# Tuning a minibinder against an HxlR family regulator

The starting design is a 92-residue minibinder that lays two helices against a DNA-binding HxlR family transcriptional regulator from Actinomycetota. Helix 1 runs along the target's helical residues from D56 to E64 and reaches F44 and K45. Helix 2 covers the target loop from Q74 to Y81 and brings positive charges toward E64 and E67.

Target: MTHATGPGSYTGYCPQVQFAAELIGRRWTAAIIGVLTDLGHARFKDIRCRVPGLSDRLLADRLEELEGIGVVAQCPDAIGYSITEKGRELGPILCQLAAWSDRWSTELGDRPGRRAS

Starting binder: NDFLEDFRDLQVSFYRAVDDSDLESYRRYQEIRRELRAIKRAIRRILRRLPRSGSPEARRRAERELRRAYKRFKRIKRKAERLLEEIRREQN

The two are predicted to dock like this:
């Protein structure tokens, strides 16, 4: 087992993939990105009401995180948050995750309600 | 951490208030928010440095910087609270 994956060889572990997976895997983060991708721009209350169970405090924390890495931004000419170019690139990735989940939903355990209502 | 909790409480209060405010009030909030974020970064930077201070002089300097940063945060927080009051009053 001393050589299975070299430090400079990318055969299994990728720090970039791990970072991205941990980012989008934080509770509500994918949902917030999804809502903003659909709307382009939304006020704080509009995001919250599209994500059942999301509290104001948790939404504020997630928006602060996402703004800090440039996935979302406030704009001076419109109250609320917009998805950025960087954030829009996550949209297709999240769609593929949703498609994978939907194809295997019966075997992964039935969790209806992941889709927006 | 009391500082981080205060920061979050202000953020939530503003999100609730500015959603239904006008654009002028929103832009004033954004200016204050930029100040708050800058001071938040400054305080975190000092706090990272403080436990690694190599001499008593370096530690004392970092502690003075931290006190100045907290004083500045309190000033910005009061400015934020006054704007929040104005926005709420105008919505009535």
């Amino acid at each position: 087992m001393t050589h299975a994956t070299g430090p400079g060889s990318y055969t299994g572990y990728c720090p970039q993939v791990q970072f991205a997976a941990e980012l989008i895997g934080r509770r509500w983060t994918a949902a917030i990105i999804g809502v903003l991708t659909d709307l382009g721009h939304a006020r704080f209350k509009d995001i919250r009401c599209r994500v059942p169970g999301l509290s104001d405090r948790l939404l504020a924390d997630r928006l602060e995180e996402l703004e800090g890495i440039g996935v979302v931004a406030q704009c001076p000419d419109a109250i609320g948050y917009s998805i950025t170019e960087k954030g829009r690139e996550l949209g297709p990735i999240l769609c593929q995750l949703a498609a994978w989940s939907d194809r295997w939903s019966t075997e992964l355990g039935d969790r209806p309600g992941r889709r927006a209502s | 951490n009391d500082f981080l909790e205060d920061f979050r409480d202000l953020q939530v209060s503003f999100y609730r208030a500015v959603d239904d405010s006008d654009l002028e009030s929103y832009r004033r909030y954004q200016e204050i928010r930029r100040e708050l974020r800058a001071i938040k970064r400054a305080i975190r930077r000092i706090l990272r440095r403080l436990p690694r201070s190599g001499s008593p002089e370096a530690r004392r300097r970092a502690e003075r910087e931290l006190r100045r940063a907290y004083k500045r945060f309190k000033r910005i927080k009061r400015k934020a609270e006054r704007l929040l009051e104005e926005i709420r009053r105008e919505q009535n």

All structures and outcomes here are computed, so binding is a model's prediction and has not been measured. Each round alters the reference, meaning the best design so far. Residues discussed with numbers up to 40 belong to the binder, and those from 43 upward to the target.

## 1. What does K40→S do?

K40, on binder helix 2, forms a salt bridge with the target's E64.

Prediction: The substitution destabilizes the complex. Serine makes no lasting contact, probably because it is too short and lacks the charge to pair with E64. The starting design remains the reference.

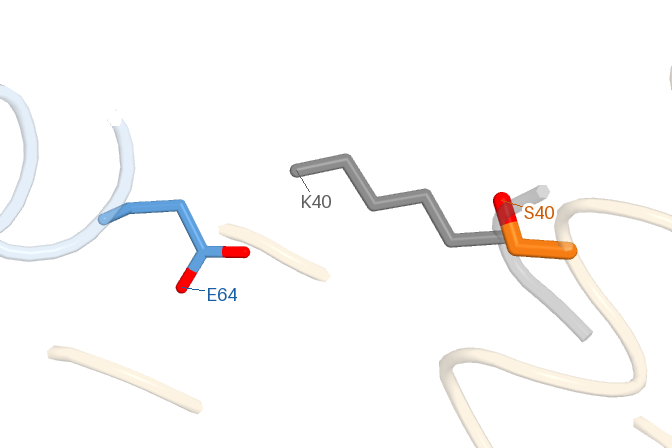
K40→S beside target E64, with the old side chain in gray, the new one in orange and target residues in blue. Only one of the repeated predictions is pictured each time, with dashes for its possible hydrogen bonds; the text counts only contacts that most of the models share.

## 2. How does Y15→R + Q30→F fare?

On helix 1, Y15 rests against the target's F44, A60 and Y81 and hydrogen-bonds to Y81. On helix 2, Q30 hydrogen-bonds to the backbone of C75.

Prediction: The pair stabilizes the complex and becomes the reference. R15 still meets F44, A60 and Y81 and adds salt bridges to E64 and E67, while the binder's R33 and K40 let go of E64. F30 lies against Q74, C75 and P76. Arginine plausibly suits a site with both greasy and acidic walls, though this round cannot divide the credit.

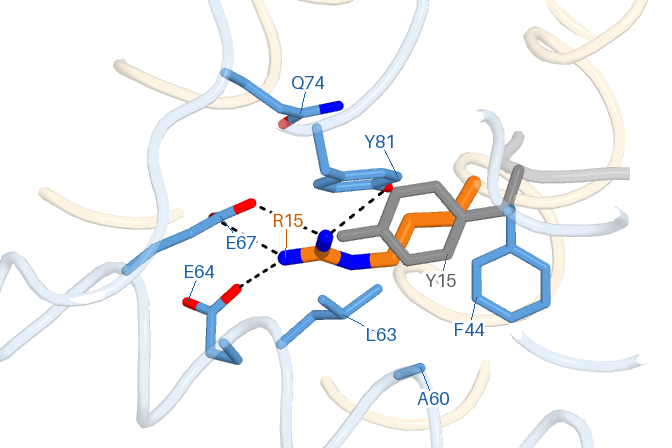
Y15→R among target F44, A60, E64, E67 and Y81.

## 3. What happens with R8→S?

R8, on helix 1, bridges to the target's D61 but also presses against the similarly charged R57.

Prediction: Stability is about the same, and the reference stands. Serine only grazes both residues. Losing an attraction and a repulsion together may roughly cancel out.

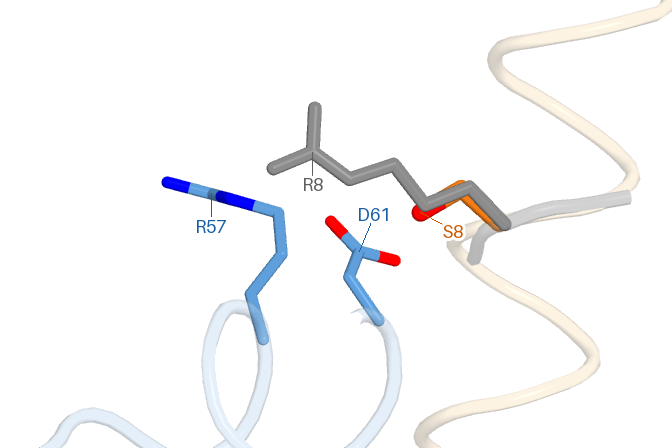
R8→S near target R57 and D61.

## 4. What about R8→S + F30→Q?

R8 sits by the target's R57 and D61, and F30 covers the loop from Q74 to P76.

Prediction: The complex is about as stable as before, so neither substitution is kept. S8 hydrogen-bonds to R57 and D61, and Q30 regains its bond to the C75 backbone. Since R8→S alone is also neutral, the gain in round 2 probably comes mostly from R15.

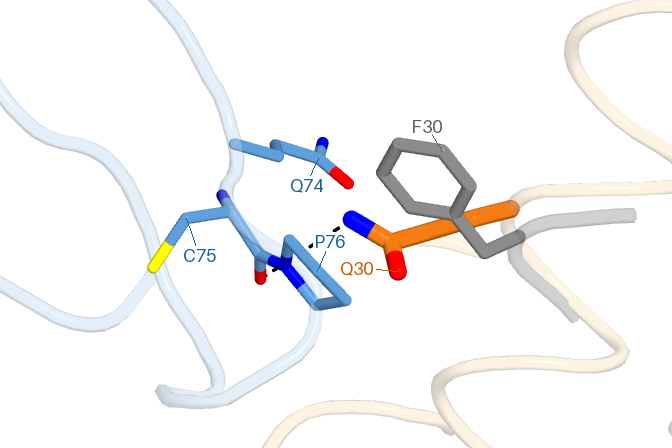
F30→Q against target Q74, C75 and P76.

## 5. Where does V12→I + Y26→H lead?

V12, on helix 1, nestles against the target's D56, R57 and A60. Y26, on helix 2, lies on P76, A78 and I79 and hydrogen-bonds to Q74 and the backbone of C75 and G80.

Prediction: Together they destabilize the complex and are dropped. I12 loses touch with D56. H26 keeps the packing and the C75 bond, but trades the Q74 and G80 bonds for one to the A78 backbone. A bulkier residue at 12 or a shorter ring at 26 could be responsible.

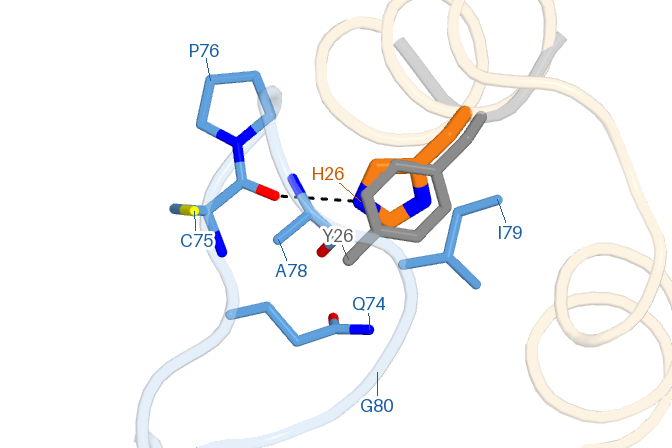
Y26→H in the target loop from Q74 to G80.

## 6. What comes of R15→Y + Y26→L?

R15 bridges to the target's E64 and E67, while Y26 packs into the target loop and hydrogen-bonds along it.

Prediction: The complex is strongly destabilized, and the reference holds. Y15 packs on F44, A60, L63 and Y81 and hydrogen-bonds to E64, but cannot form salt bridges. L26 touches only P76 and I79, with no hydrogen bonds. Both losses of polar contact may contribute.

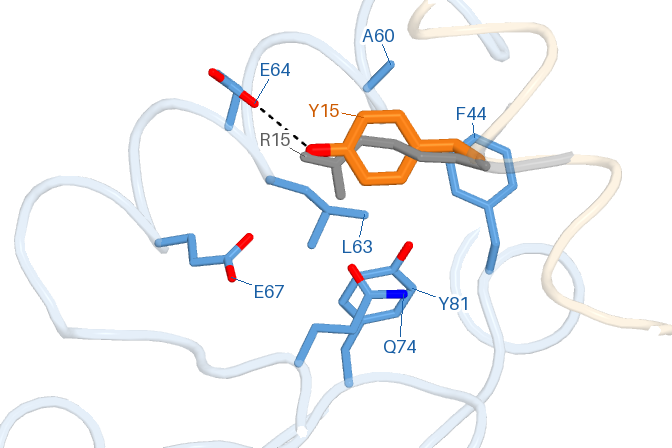
R15→Y among target F44, A60, L63, E64, E67 and Y81.

## 7. What does Q11→N change?

In the reference, Q11 on helix 1 only brushes the target's E64.

Prediction: This substitution stabilizes the complex and joins R15 and F30 in the new reference. N11 settles against A60 and hydrogen-bonds to its backbone, and the binder's R15 now also meets L63. Being one carbon shorter appears to place the amide where the target helix can use it.

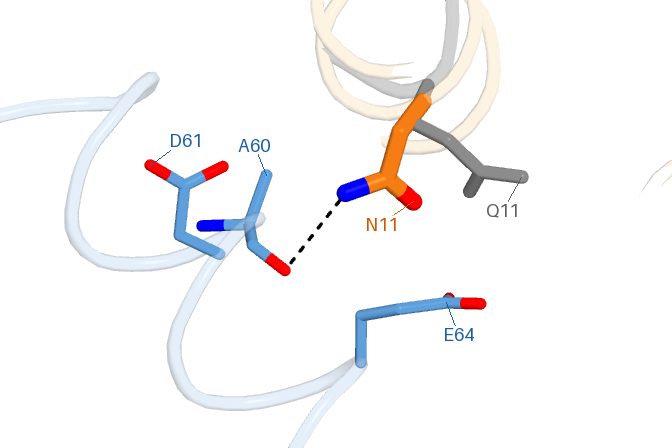
Q11→N near target A60, D61 and E64.

## 8. How does D19→Q play out?

D19, on helix 1, lies against the target's R43 and F44. Its side chain hydrogen-bonds to the backbone of F44 and K45, and its own backbone bonds to R43.

Prediction: Stability hardly moves, and D19 stays. Glutamine keeps the R43 and K45 bonds but loses the one to F44, while the binder's D20 gains a salt bridge to R43. A negative charge at 19 seems dispensable.

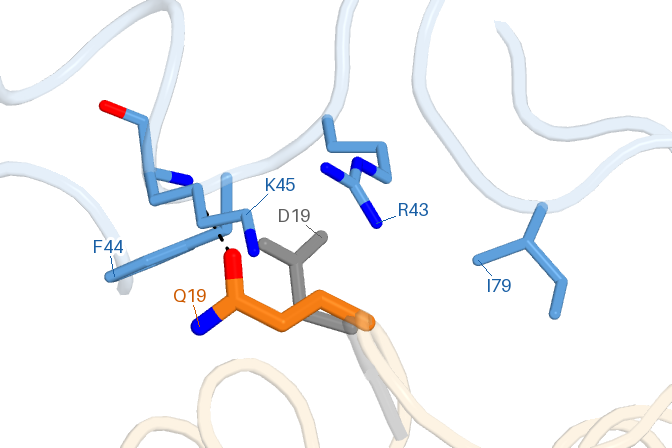
D19→Q beside target R43, F44 and K45.

## 9. What follows from R33→L + R37→I?

Both arginines are on helix 2. R33 bridges to the target's E67 and hydrogen-bonds to Q74, and R37 bridges to E64 and E67.

Prediction: The pair leaves stability roughly unchanged and is not adopted. L33 scarcely reaches Q74, and I37 rests on E64. The binder's R15 loses its bridge to E64, but K40 picks one up, suggesting that nearby positive residues can cover for each other.

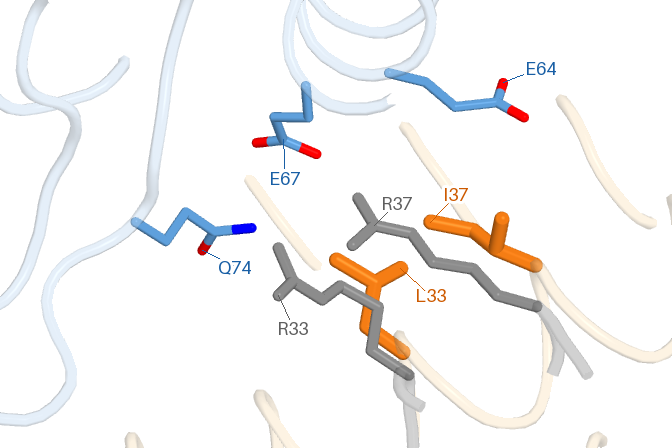
R33→L + R37→I facing target E64, E67 and Q74.

## 10. What is the effect of R15→G?

R15 packs against the target's F44, A60 and L63, bridges to E64 and E67, and hydrogen-bonds to Y81.

Prediction: Glycine destabilizes the complex severely and is discarded. Only a faint contact with F44 survives at this position, and the binder's N11 loses its bond to A60. The likely cause is an emptied site, perhaps compounded by glycine's tendency to loosen helices.

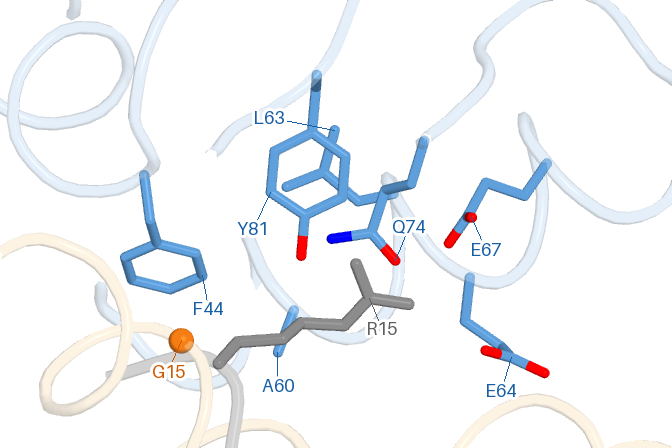
R15→G among target F44, A60, L63, E64, E67 and Y81.

## 11. What happens with F7→H?

F7, on helix 1, has no persistent contact with the target.

Prediction: The complex is destabilized, so F7 is retained. H7 just grazes E64. That glutamate gains a hydrogen bond from the binder's N11 and loses its bridges to R15 and R37. Similar losses are tolerated in round 9, so the contacts offer no clear explanation.

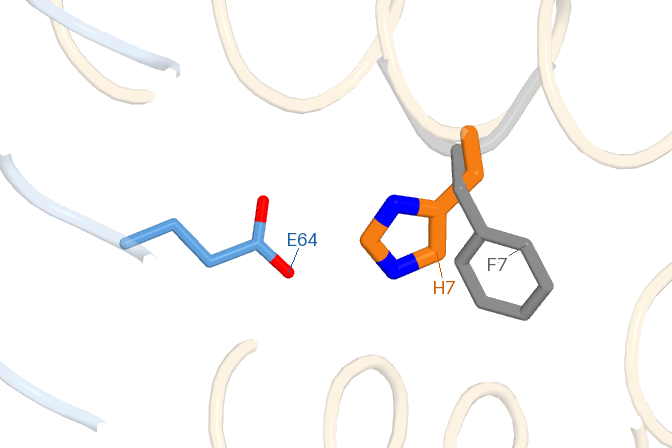
F7→H near target E64.

## 12. How about E5→S?

E5, early in helix 1, bridges to the target's R57 in the starting design but hardly touches it in the reference.

Prediction: There is no appreciable change in stability, and the reference stays. Serine makes no regular contact, and there was probably little to lose.

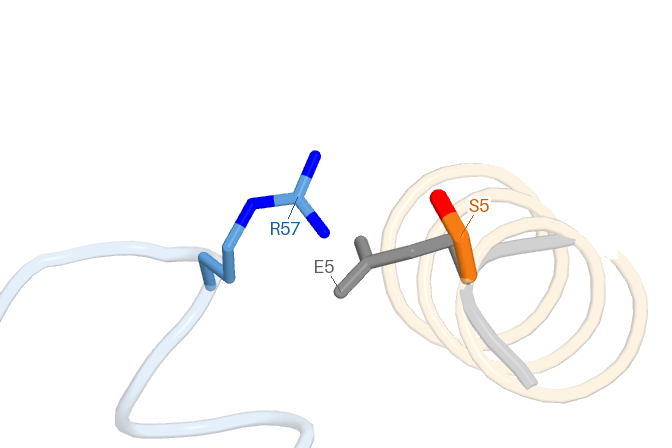
E5→S near target R57.

## 13. What does D19→N do?

D19 sits against the target's R43 and F44, with its side chain bonded to the backbone of F44 and K45.

Prediction: The complex is about equally stable, and the substitution is not carried forward. Asparagine preserves all of these hydrogen bonds. As with glutamine, a neutral polar group seems sufficient.

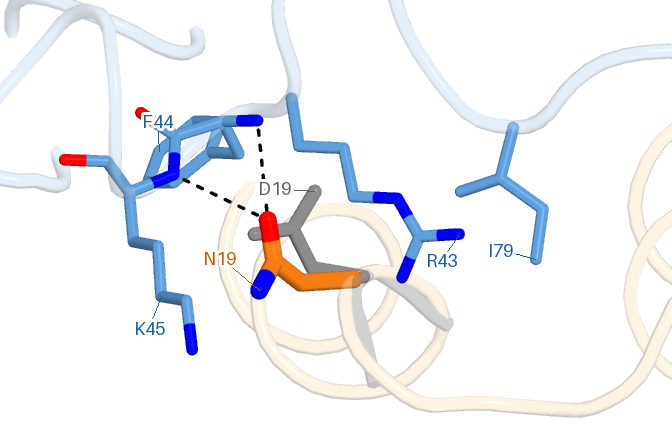
D19→N beside target R43, F44 and K45.

## 14. How does F7→H + R8→S fare?

F7 makes no consistent target contact, while R8 bridges to D61 and lies close to R57.

Prediction: The combination destabilizes the complex and is set aside. H7 stays clear of the target, and S8 hydrogen-bonds to R57. Rounds 3 and 11 point to H7 as the likelier cause. Phenylalanine may support the binder's own structure, though the interface contacts cannot show that.

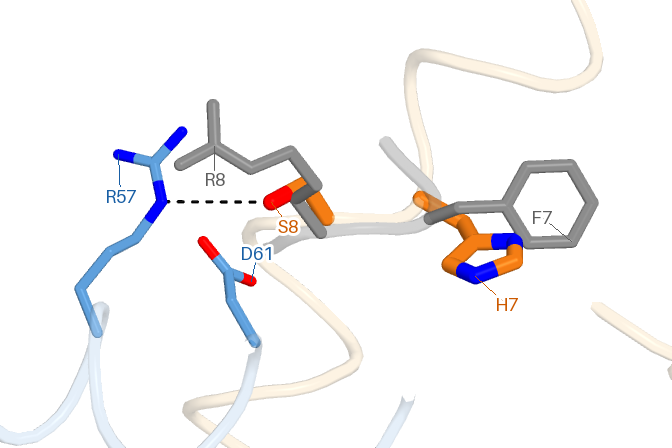
F7→H + R8→S with target R57 and D61.

## 15. What comes of V18→L + R37→I?

V18, on helix 1, makes glancing contact with the target's I79. R37 bridges to E64 and E67.

Prediction: Stability stays about level, leaving the reference in place. L18 gets no firmer hold on I79, and I37 has no stable target contact. As in round 9, the binder's K40 engages E64 while R15 releases it, which may cushion the loss of R37.

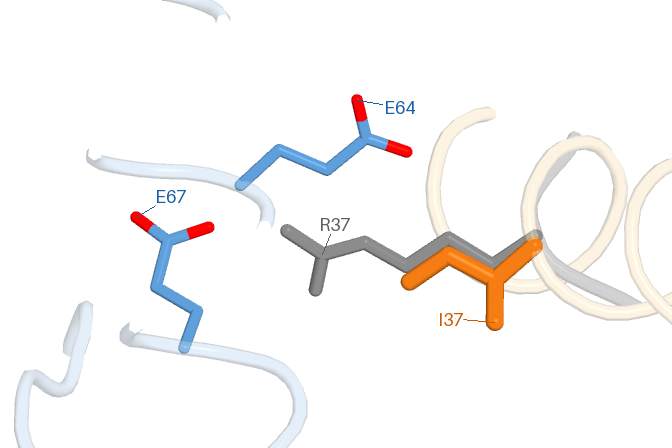
R37→I opposite target E64 and E67.

## 16. Where does D19→I lead?

The carboxylate of D19 accepts hydrogen bonds from the target backbone at F44 and K45.

Prediction: Isoleucine sharply destabilizes the complex and is rejected. The binder cannot be placed with confidence, so new contacts cannot be described. A nonpolar side chain would presumably leave those backbone groups without partners.

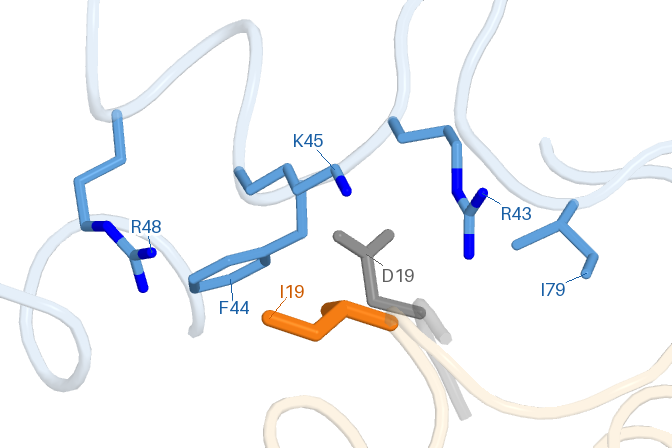
D19→I with target R43, F44, K45, R48 and I79.

## 17. What happens with D19→V?

D19 meets the target from R43 to K45 through both packing and hydrogen bonds.

Prediction: Valine greatly destabilizes the complex, again with no reliable binding pose, and D19 remains. Since valine is small and the longer glutamine is tolerated, size is an unlikely cause. Lost hydrogen bonding, or branching next to the backbone, would fit all four replacements.

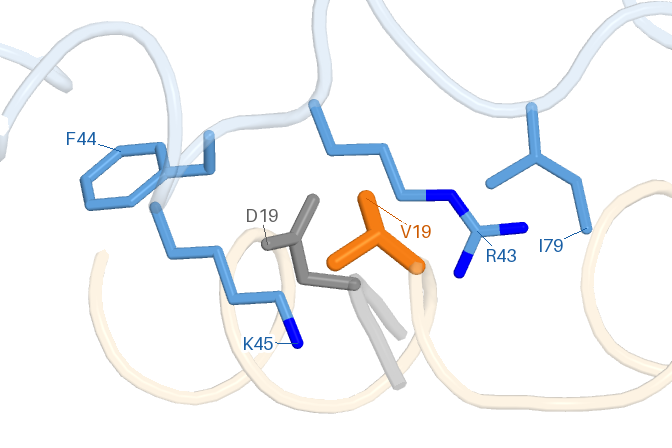
D19→V with target R43, F44, K45 and I79.

## What this target wants from a binder

The best design is the reference from round 7, carrying Q11→N + Y15→R + Q30→F. It is predicted to form a far more stable complex than the starting design, with a confidently modelled interface.

Final binder: NDFLEDFRDLNVSFRRAVDDSDLESYRRYFEIRRELRAIKRAIRRILRRLPRSGSPEARRRAERELRRAYKRFKRIKRKAERLLEEIRREQN

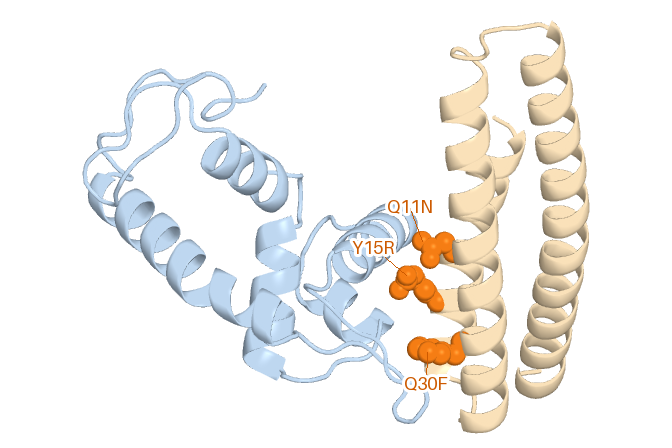
The final complex, with the target in pale blue, the binder in pale orange and side chains that differ from the start as orange spheres.

On binder helix 1, the predictions favor arginine at 15, long enough to pack on the target's F44, A60 and L63 and charged to meet E64 and E67. They favor asparagine at 11, bonded to the A60 backbone. Position 19 needs a polar partner for the target backbone around K45, with aspartate, asparagine and glutamine faring alike.

On helix 2, tyrosine at 26 is the safest choice against the target loop, although it was only replaced alongside other substitutions, as was V12 on helix 1. Position 30 appears to accept phenylalanine or glutamine. Some positive charge near the target's E64 and E67 seems useful: R33 and R37 can go with K40 present, but removing K40 from the starting design carries a predicted cost.

Binder positions 5 and 8 tolerate serine. The predictions argue most strongly against glycine at 15 and isoleucine or valine at 19, and also against histidine at 7, even though that position hardly meets the target.